# Nanobody variants against a Bacteroidota RelE/StbE mRNA interferase

The target is the mRNA interferase RelE/StbE from Bacteroidota.

Target sequence: MKIEFTKKFQKQVVKSADRATKKKLLDIIQQTQQANSLNNIRKLKKLKGYNNTYRIRLGDYRIGIYIQKDTVIFAAFDHRSDIYKYFP

Starting nanobody (VHH), numbered sequentially along the chain: EVQLVESGGGVVQPGGSLRLSCAASGFDLDNYIMYWYRQAAGIERELIATIVFEGLTKYVDSVKGRFTISRDNSENTMYLQMNSLRAEDTGLYYCARAARRYNSADYWGQGTLVTVSS

Computed backbone of the complex, before any changes:
Amino acid sequence: MKIEFTKKFQKQVVKSADRATKKKLLDIIQQTQQANSLNNIRKLKKLKGYNNTYRIRLGDYRIGIYIQKDTVIFAAFDHRSDIYKYFP
Amino acid sequence: EVQLVESGGGVVQPGGSLRLSCAASGFDLDNYIMYWYRQAAGIERELIATIVFEGLTKYVDSVKGRFTISRDNSENTMYLQMNSLRAEDTGLYYCARAARRYNSADYWGQGTLVTVSS
């Protein structure tokens, strides 16, 4: 699948992710790019009440994504207690 | 047409530095995971550095702290800054674009030769 990153997502990763979290995040992004379908994306959950909006779990963090056709848009990265205050 | 063109290779003494460039055309570097590989004589290609975006990079242990991958999106060019070079860093260096289907690359440059000799 194609991957895209919002500037917000990029800034959140730089600001908030430690070295270990960045390693796991890189693996998730690589697996997402190489996935042939949504079923191949691990720890994926659709957000109820929103079209094409999902999250991926990474420990205490959540990765907010939109999926449009064959493109996955990485849009938010934040602690599970904070991310849904503004994401989607 | 997708193309990747490496440059900046050469002969350098141990402890020296080189900066390799990978000029991309036919796609935007922003939208892809990009790699540097190297190949020493008689050895399989080794993935040495990965960039997803500025601030999210990965290195093989043998180059960590010495090599820095970066990119300039306005020039559509990726870089590898190589410091504290050693004889074992001698080889062909390739830039590559991550493939979508498998954990592999779908486009490669021609390679640029780095020789570290006293």
């Amino acid at each position: 699948m194609k991957i895209e990153f919002t500037k917000k997502f990029q800034k959140q990763v730089v600001k908030s992710a430690d070295r270990a979290t960045k390693k796991k995040l890189l693996d998730i992004i690589q697996q997402t790019q190489q996935a042939n379908s949504l079923n191949n994306i691990r720890k994926l959950k659709k957000l109820k009440g929103y079209n094409n909006t999902y999250r991926i779990r990474l420990g205490d963090y959540r990765i907010g994504i939109y999926i449009q056709k064959d493109t996955v848009i990485f849009a938010a990265f934040d602690h599970r207690s904070d991310i849904y205050k503004y994401f989607p | 047409e997708v193309q990747l063109v490496e440059s900046g290779g050469g002969v350098v003494q141990p402890g020296g530095s080189l900066r390799l460039s990978c000029a991309a055309s036919g796609f935007d570097l922003d939208n892809y995971i990009m790699y540097w590989y190297r190949q020493a004589a008689g050895i399989e290609r080794e993935l040495i550095a990965t960039i997803v975006f500025e601030g999210l990079t990965k290195y093989v242990d043998s180059v960590k702290g010495r090599f820095t991958i970066s990119r300039d999106n306005s020039e559509n060019t990726m870089y590898l800054q190589m410091n504290s070079l050693r004889a074992e860093d001698t080889g062909l260096y390739y830039c590559a674009r991550a493939a979508r289907r498998y954990n592999s690359a779908d486009y490669w440059g021609q390679g640029t030769l780095v020789t570290v000799s006293s």

All structures and rankings here come from computed predictions of the interface, not from measurements.

Variant 1. The double mutation N31I/I33A, in CDR1, ranks lower than the starting design, which remains the template for further mutation. Binder N31 only grazes target I3 and E4, whereas binder I33 rests against target I3, I29 and Q30. The variant has no reliable pose. Shortening I33 to alanine probably removes useful hydrophobic contact, although the effects of the two mutations cannot be separated.

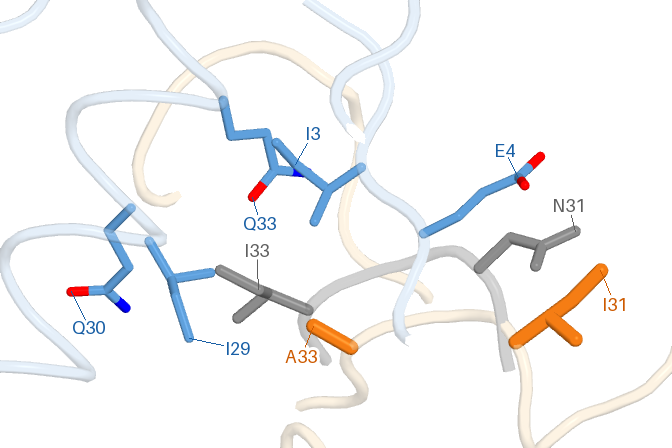
N31I/I33A with target I3, E4, I29, Q30 and Q33; in the close-ups, old side chains are gray, new ones orange and target residues blue. The close-ups each come from a single predicted structure, whose polar contacts are dashed; some don't hold up in repeat predictions, and the text doesn't count them.

Variant 2. I33H scores below the template. It puts a polar ring where isoleucine meets target I3, I29 and Q30, and the binder can no longer be placed with confidence. The two target isoleucines probably suit an aliphatic partner better than they suit histidine.

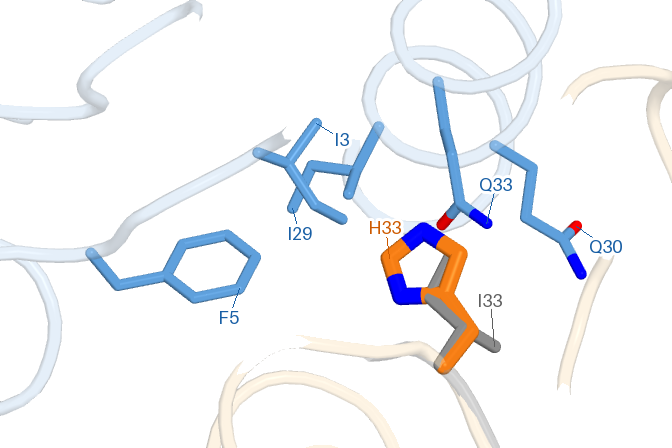
I33H laid onto the template's pose, with target I3, F5, I29, Q30 and Q33.

Variant 3. V52W, in CDR2, is predicted to weaken binding. The template's valine sits against target F5, L26 and I29, a hydrophobic patch where a strand meets a helix. No dependable pose emerges with tryptophan, suggesting that its indole is too large for this site despite being hydrophobic.

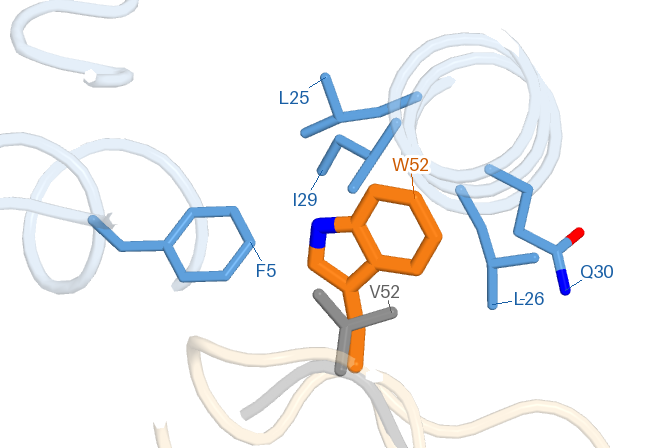
V52W laid onto the template's pose, with target F5, L25, L26, I29 and Q30.

Variant 4. Y102P, in CDR3, outperforms the template in silico. The tyrosine makes a backbone hydrogen bond to target Q34, whereas the proline packs against that residue. Proline restricts backbone motion, so it may hold the loop in a shape that fits this part of the target helix. Y102P is carried forward.

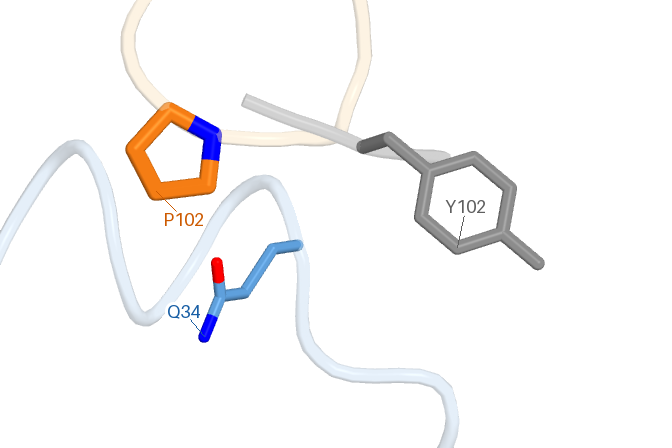
Y102P beside target Q34, with the previous binder laid onto the new pose.

Variant 5. F53L, in CDR2, gives a poorer predicted binder. Leucine touches the same target residues as phenylalanine (F5, F9, Q10 and V13), but the pose shifts. Binder D30 gains a salt bridge with target K7 and a backbone hydrogen bond to target Q10, and the backbone of binder N31 bonds to that of target F5. Hydrogen bonds are lost between binder G55 and target K22 and between binder R100 and target N36. The gains apparently do not offset these losses and the removal of the aromatic ring.

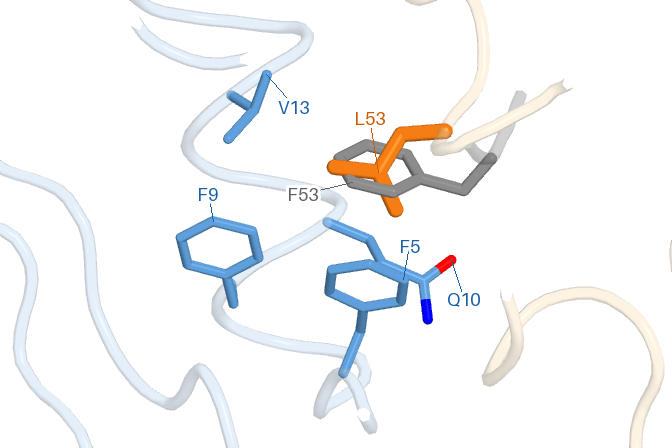
F53L with target F5, F9, Q10 and V13.

Variant 6. F53I ranks far lower than the template. The phenylalanine's contacts with target F5, F9, Q10 and V13 give way to an uncertain placement of the binder. Isoleucine is hydrophobic too, but it branches close to the backbone and may fit poorly in the orientation this template adopts.

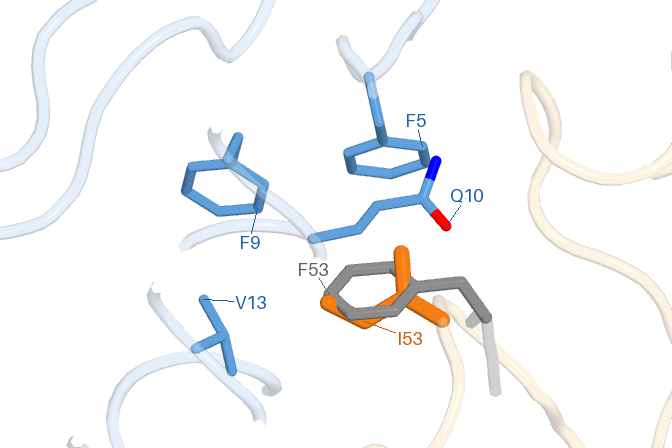
F53I with target F5, F9, Q10 and V13.

Variant 7. F53E is predicted to weaken binding greatly. A carboxylate replaces the ring that lies against target F5, F9, Q10 and V13, and no trustworthy pose results. The likely cost is stripping water from a charged group on a mostly nonpolar patch that offers no countercharge.

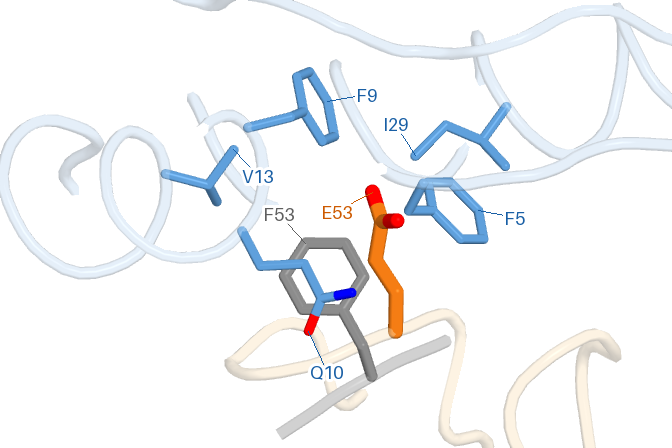
F53E laid onto the template's pose, with target F5, F9, Q10, V13 and I29.

Variant 8. V52I/A99M underperforms the template in silico. Binder V52 contacts target F5, L26 and I29, while binder A99, in CDR3, only brushes target Q33. Both side chains grow, and the arrangement of the complex becomes uncertain. Crowding at either site is plausible, but neither mutation is tested alone.

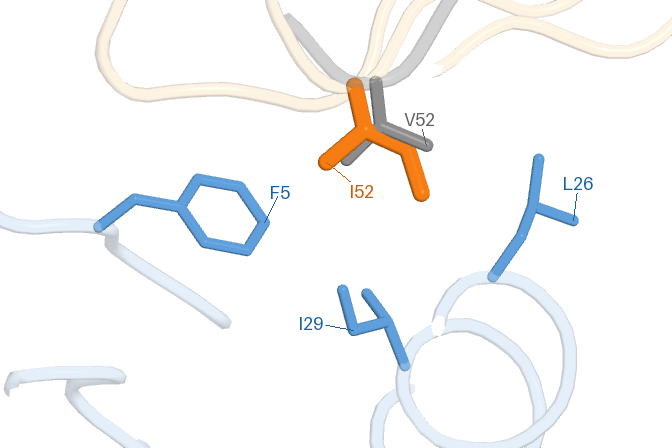
V52I with target F5, L26 and I29.

Variant 9. I33V/F53L scores far below the template. It trims both the side chain facing target I3 and the one facing target F9 and V13, leaving no convincing pose. Because F53L alone costs less in variant 5, I33V appears to add to the penalty. Even the loss of one carbon at binder position 33 seems to matter in this background.

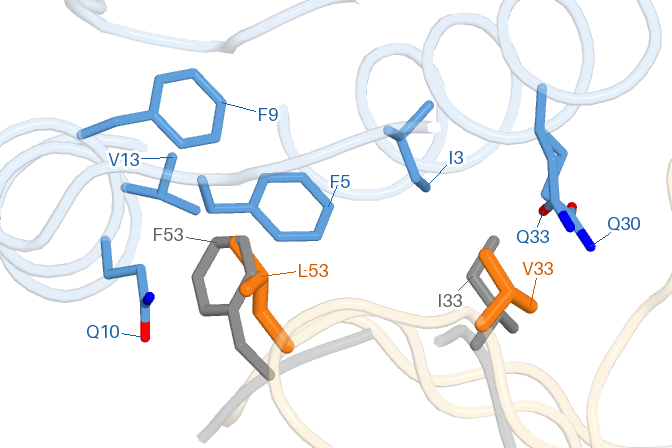
I33V/F53L with target I3, F5, F9, Q10, V13, Q30 and Q33.

Variant 10. F53I/A99G ranks higher than the template and replaces it. Binder I53 keeps contact with target F5, Q10 and V13 but not F9, and binder G99 lightly touches target K2 as well as Q33. The pose shifts: binder D28 and D30 form salt bridges with target K7, and D30 adds a backbone hydrogen bond to target Q10. Binder G55 and R100 lose their hydrogen bonds to target K22 and N36, respectively. F53I alone ranks far lower on the same template, so A99G makes the difference in this pairing, perhaps because glycine lets CDR3 adapt to an orientation that accommodates I53. Variant 5 exchanges similar polar contacts yet ranks lower, so these alone are an unlikely explanation.

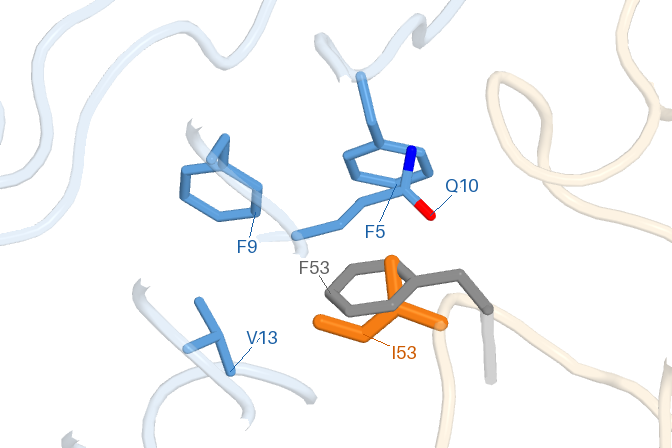
F53I with target F5, F9, Q10 and V13.

Variant 11. I53N/P102D is a far poorer predicted binder. In the template, I53 lies against target F5, Q10 and V13, and P102 against target Q33 and Q34. With polar residues at both positions, the binder has no well-defined placement. Lost hydrophobic contact and a looser CDR3 could each contribute.

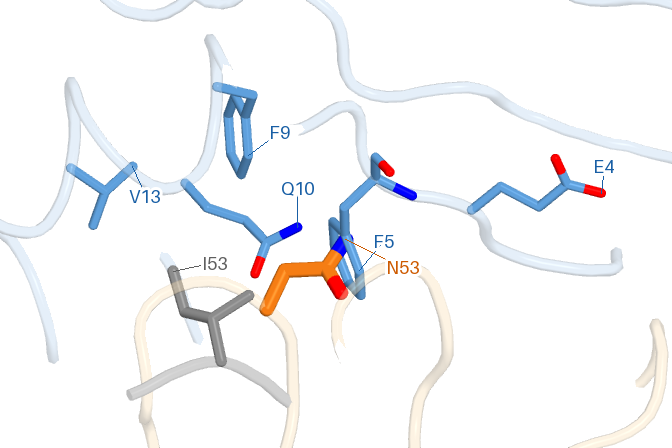
I53N laid onto the template's pose, with target E4, F5, F9, Q10 and V13.

Variant 12. D30N/N31R, in CDR1, is predicted to strengthen binding and becomes the template. Binder R31 retains the backbone-to-backbone hydrogen bond with target F5 and adds a salt bridge to target E4. Binder N30 keeps the backbone hydrogen bond to target Q10 but no longer packs there, and the salt bridges from binder positions 28 and 30 to target K7 disappear. Pairing with the acidic strand residue may outweigh these losses, although neither mutation can be credited separately.

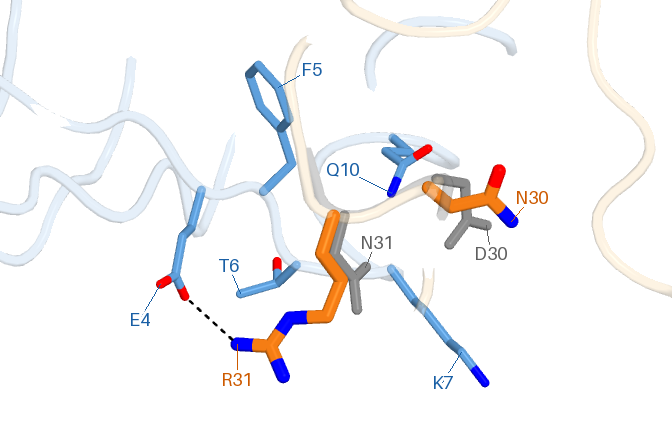
D30N/N31R with target E4, F5, T6, K7 and Q10.

Variant 13. With L56F, in CDR2, the design scores below the template. Leucine lies along the target helix at K22, L25 and L26. Phenylalanine keeps target K22 and L26 but exchanges L25 for V13, and binder R101 loses its hydrogen bond to target N36. The flat, larger ring probably follows the helix surface less closely.

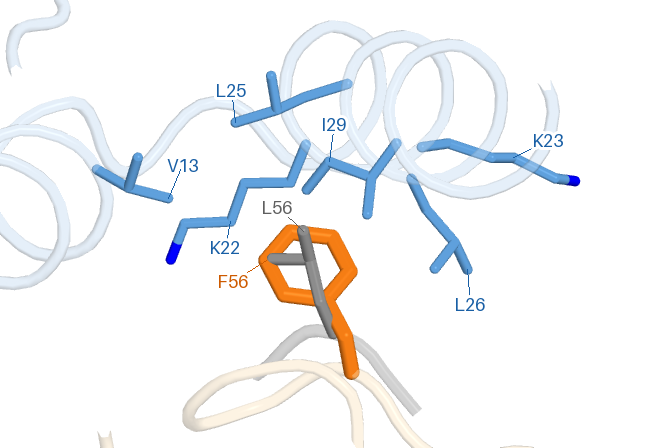
L56F with target V13, K22, K23, L25, L26 and I29.

Variant 14. I33W/L56I underperforms by a wide margin in silico. The template's I33 now contacts target I3 and F5, and its L56 contacts target K22, L25 and L26. The variant cannot be positioned reliably. Tryptophan may be too bulky to sit against the target strand, though the altered branching at binder position 56 could also contribute.

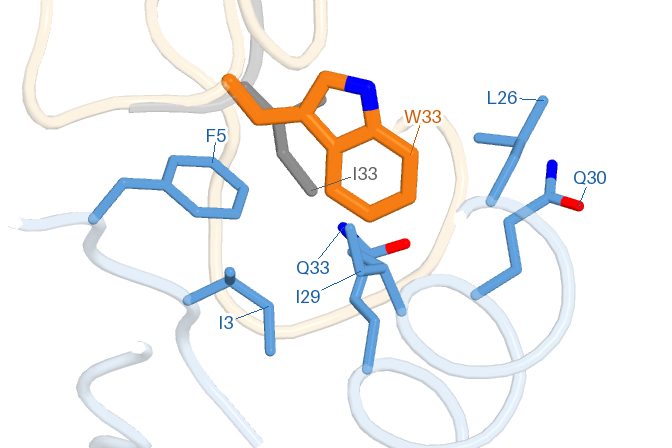
I33W with target I3, F5, L26, I29, Q30 and Q33.

Variant 15. R31K/R101S ranks about level with the template, which is retained. Binder K31 preserves the backbone bond with target F5 but lacks the salt bridge to target E4. Binder position 101 trades a hydrogen bond to target N36 for a backbone one to target Q33, and binder R100 no longer lies near the like charge of target K2. Either these changes offset one another or the lost contacts contribute little.

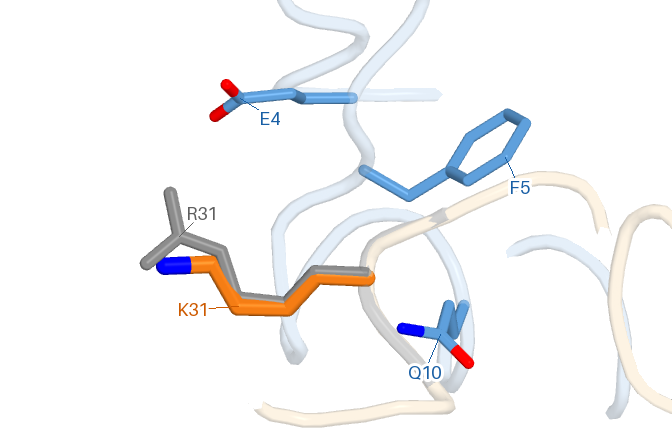
R31K with target E4, F5 and Q10.

Variant 16. R31L/L56F ranks lower and is not carried forward. Binder L31 loses the salt bridge to target E4, keeps the backbone bond with target F5, and rests on target F5, T6 and K7. Binder F56 again lacks contact with target L25, while the close approach of binder R100 to target K2 is relieved. Since L56F alone also ranks lower, the effect of R31L is unclear.

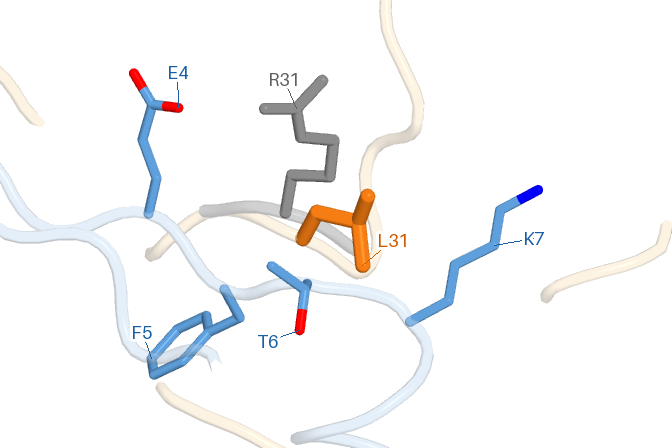
R31L with target E4, F5, T6 and K7.

The best design overall is variant 12, which carries D30N/N31R/F53I/A99G/Y102P. It ranks far higher than the starting design, and its interface is predicted with moderate confidence.

Final sequence: EVQLVESGGGVVQPGGSLRLSCAASGFDLNRYIMYWYRQAAGIERELIATIVIEGLTKYVDSVKGRFTISRDNSENTMYLQMNSLRAEDTGLYYCARAGRRPNSADYWGQGTLVTVSS

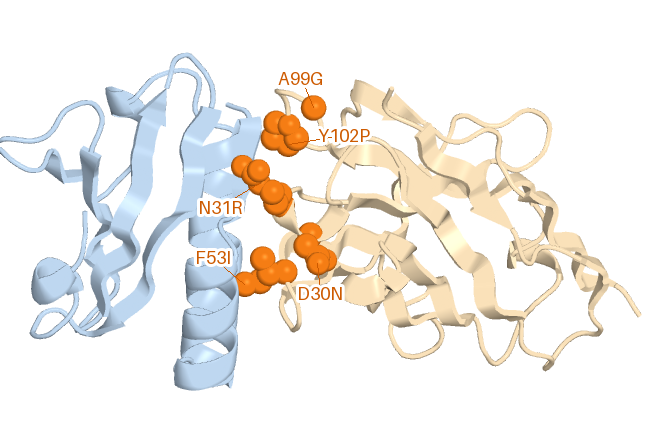
The whole final complex, with the target pale blue, the binder pale orange and side chains that differ from the start as orange spheres.

The predictions favor a core of moderately sized hydrophobic side chains on the binder: I33 against target I3 and F5, V52 against target F5, L26 and I29, I53 against target F5, Q10 and V13, and L56 against target K22, L25 and L26. Position 53 depends on context. Phenylalanine ranks highest of the residues tried alongside binder A99, and isoleucine is favored only together with G99.

Around this core, the favored design has hydrogen bonds involving the backbone from binder N30, R31 and R100 to target Q10, F5 and M1, respectively, and a proline at binder position 102 against target Q33 and Q34. Binder Y35 and R101 hydrogen-bond to target Q33 and N36. Binder R31, R100 and D106 pair with the opposite charges of target E4, D70 and K2, although a variant without the E4 bridge ranks about the same.

The predictions disfavor polar or charged residues at binder positions 33 and 53, and aromatic bulk at 52 and 56. Variants that shrink or enlarge I33 also rank lower, though the nonpolar replacements all come with a second mutation. The modelled interface favors close hydrophobic fit over added size, with CDR2 and CDR3 residues judged in combination.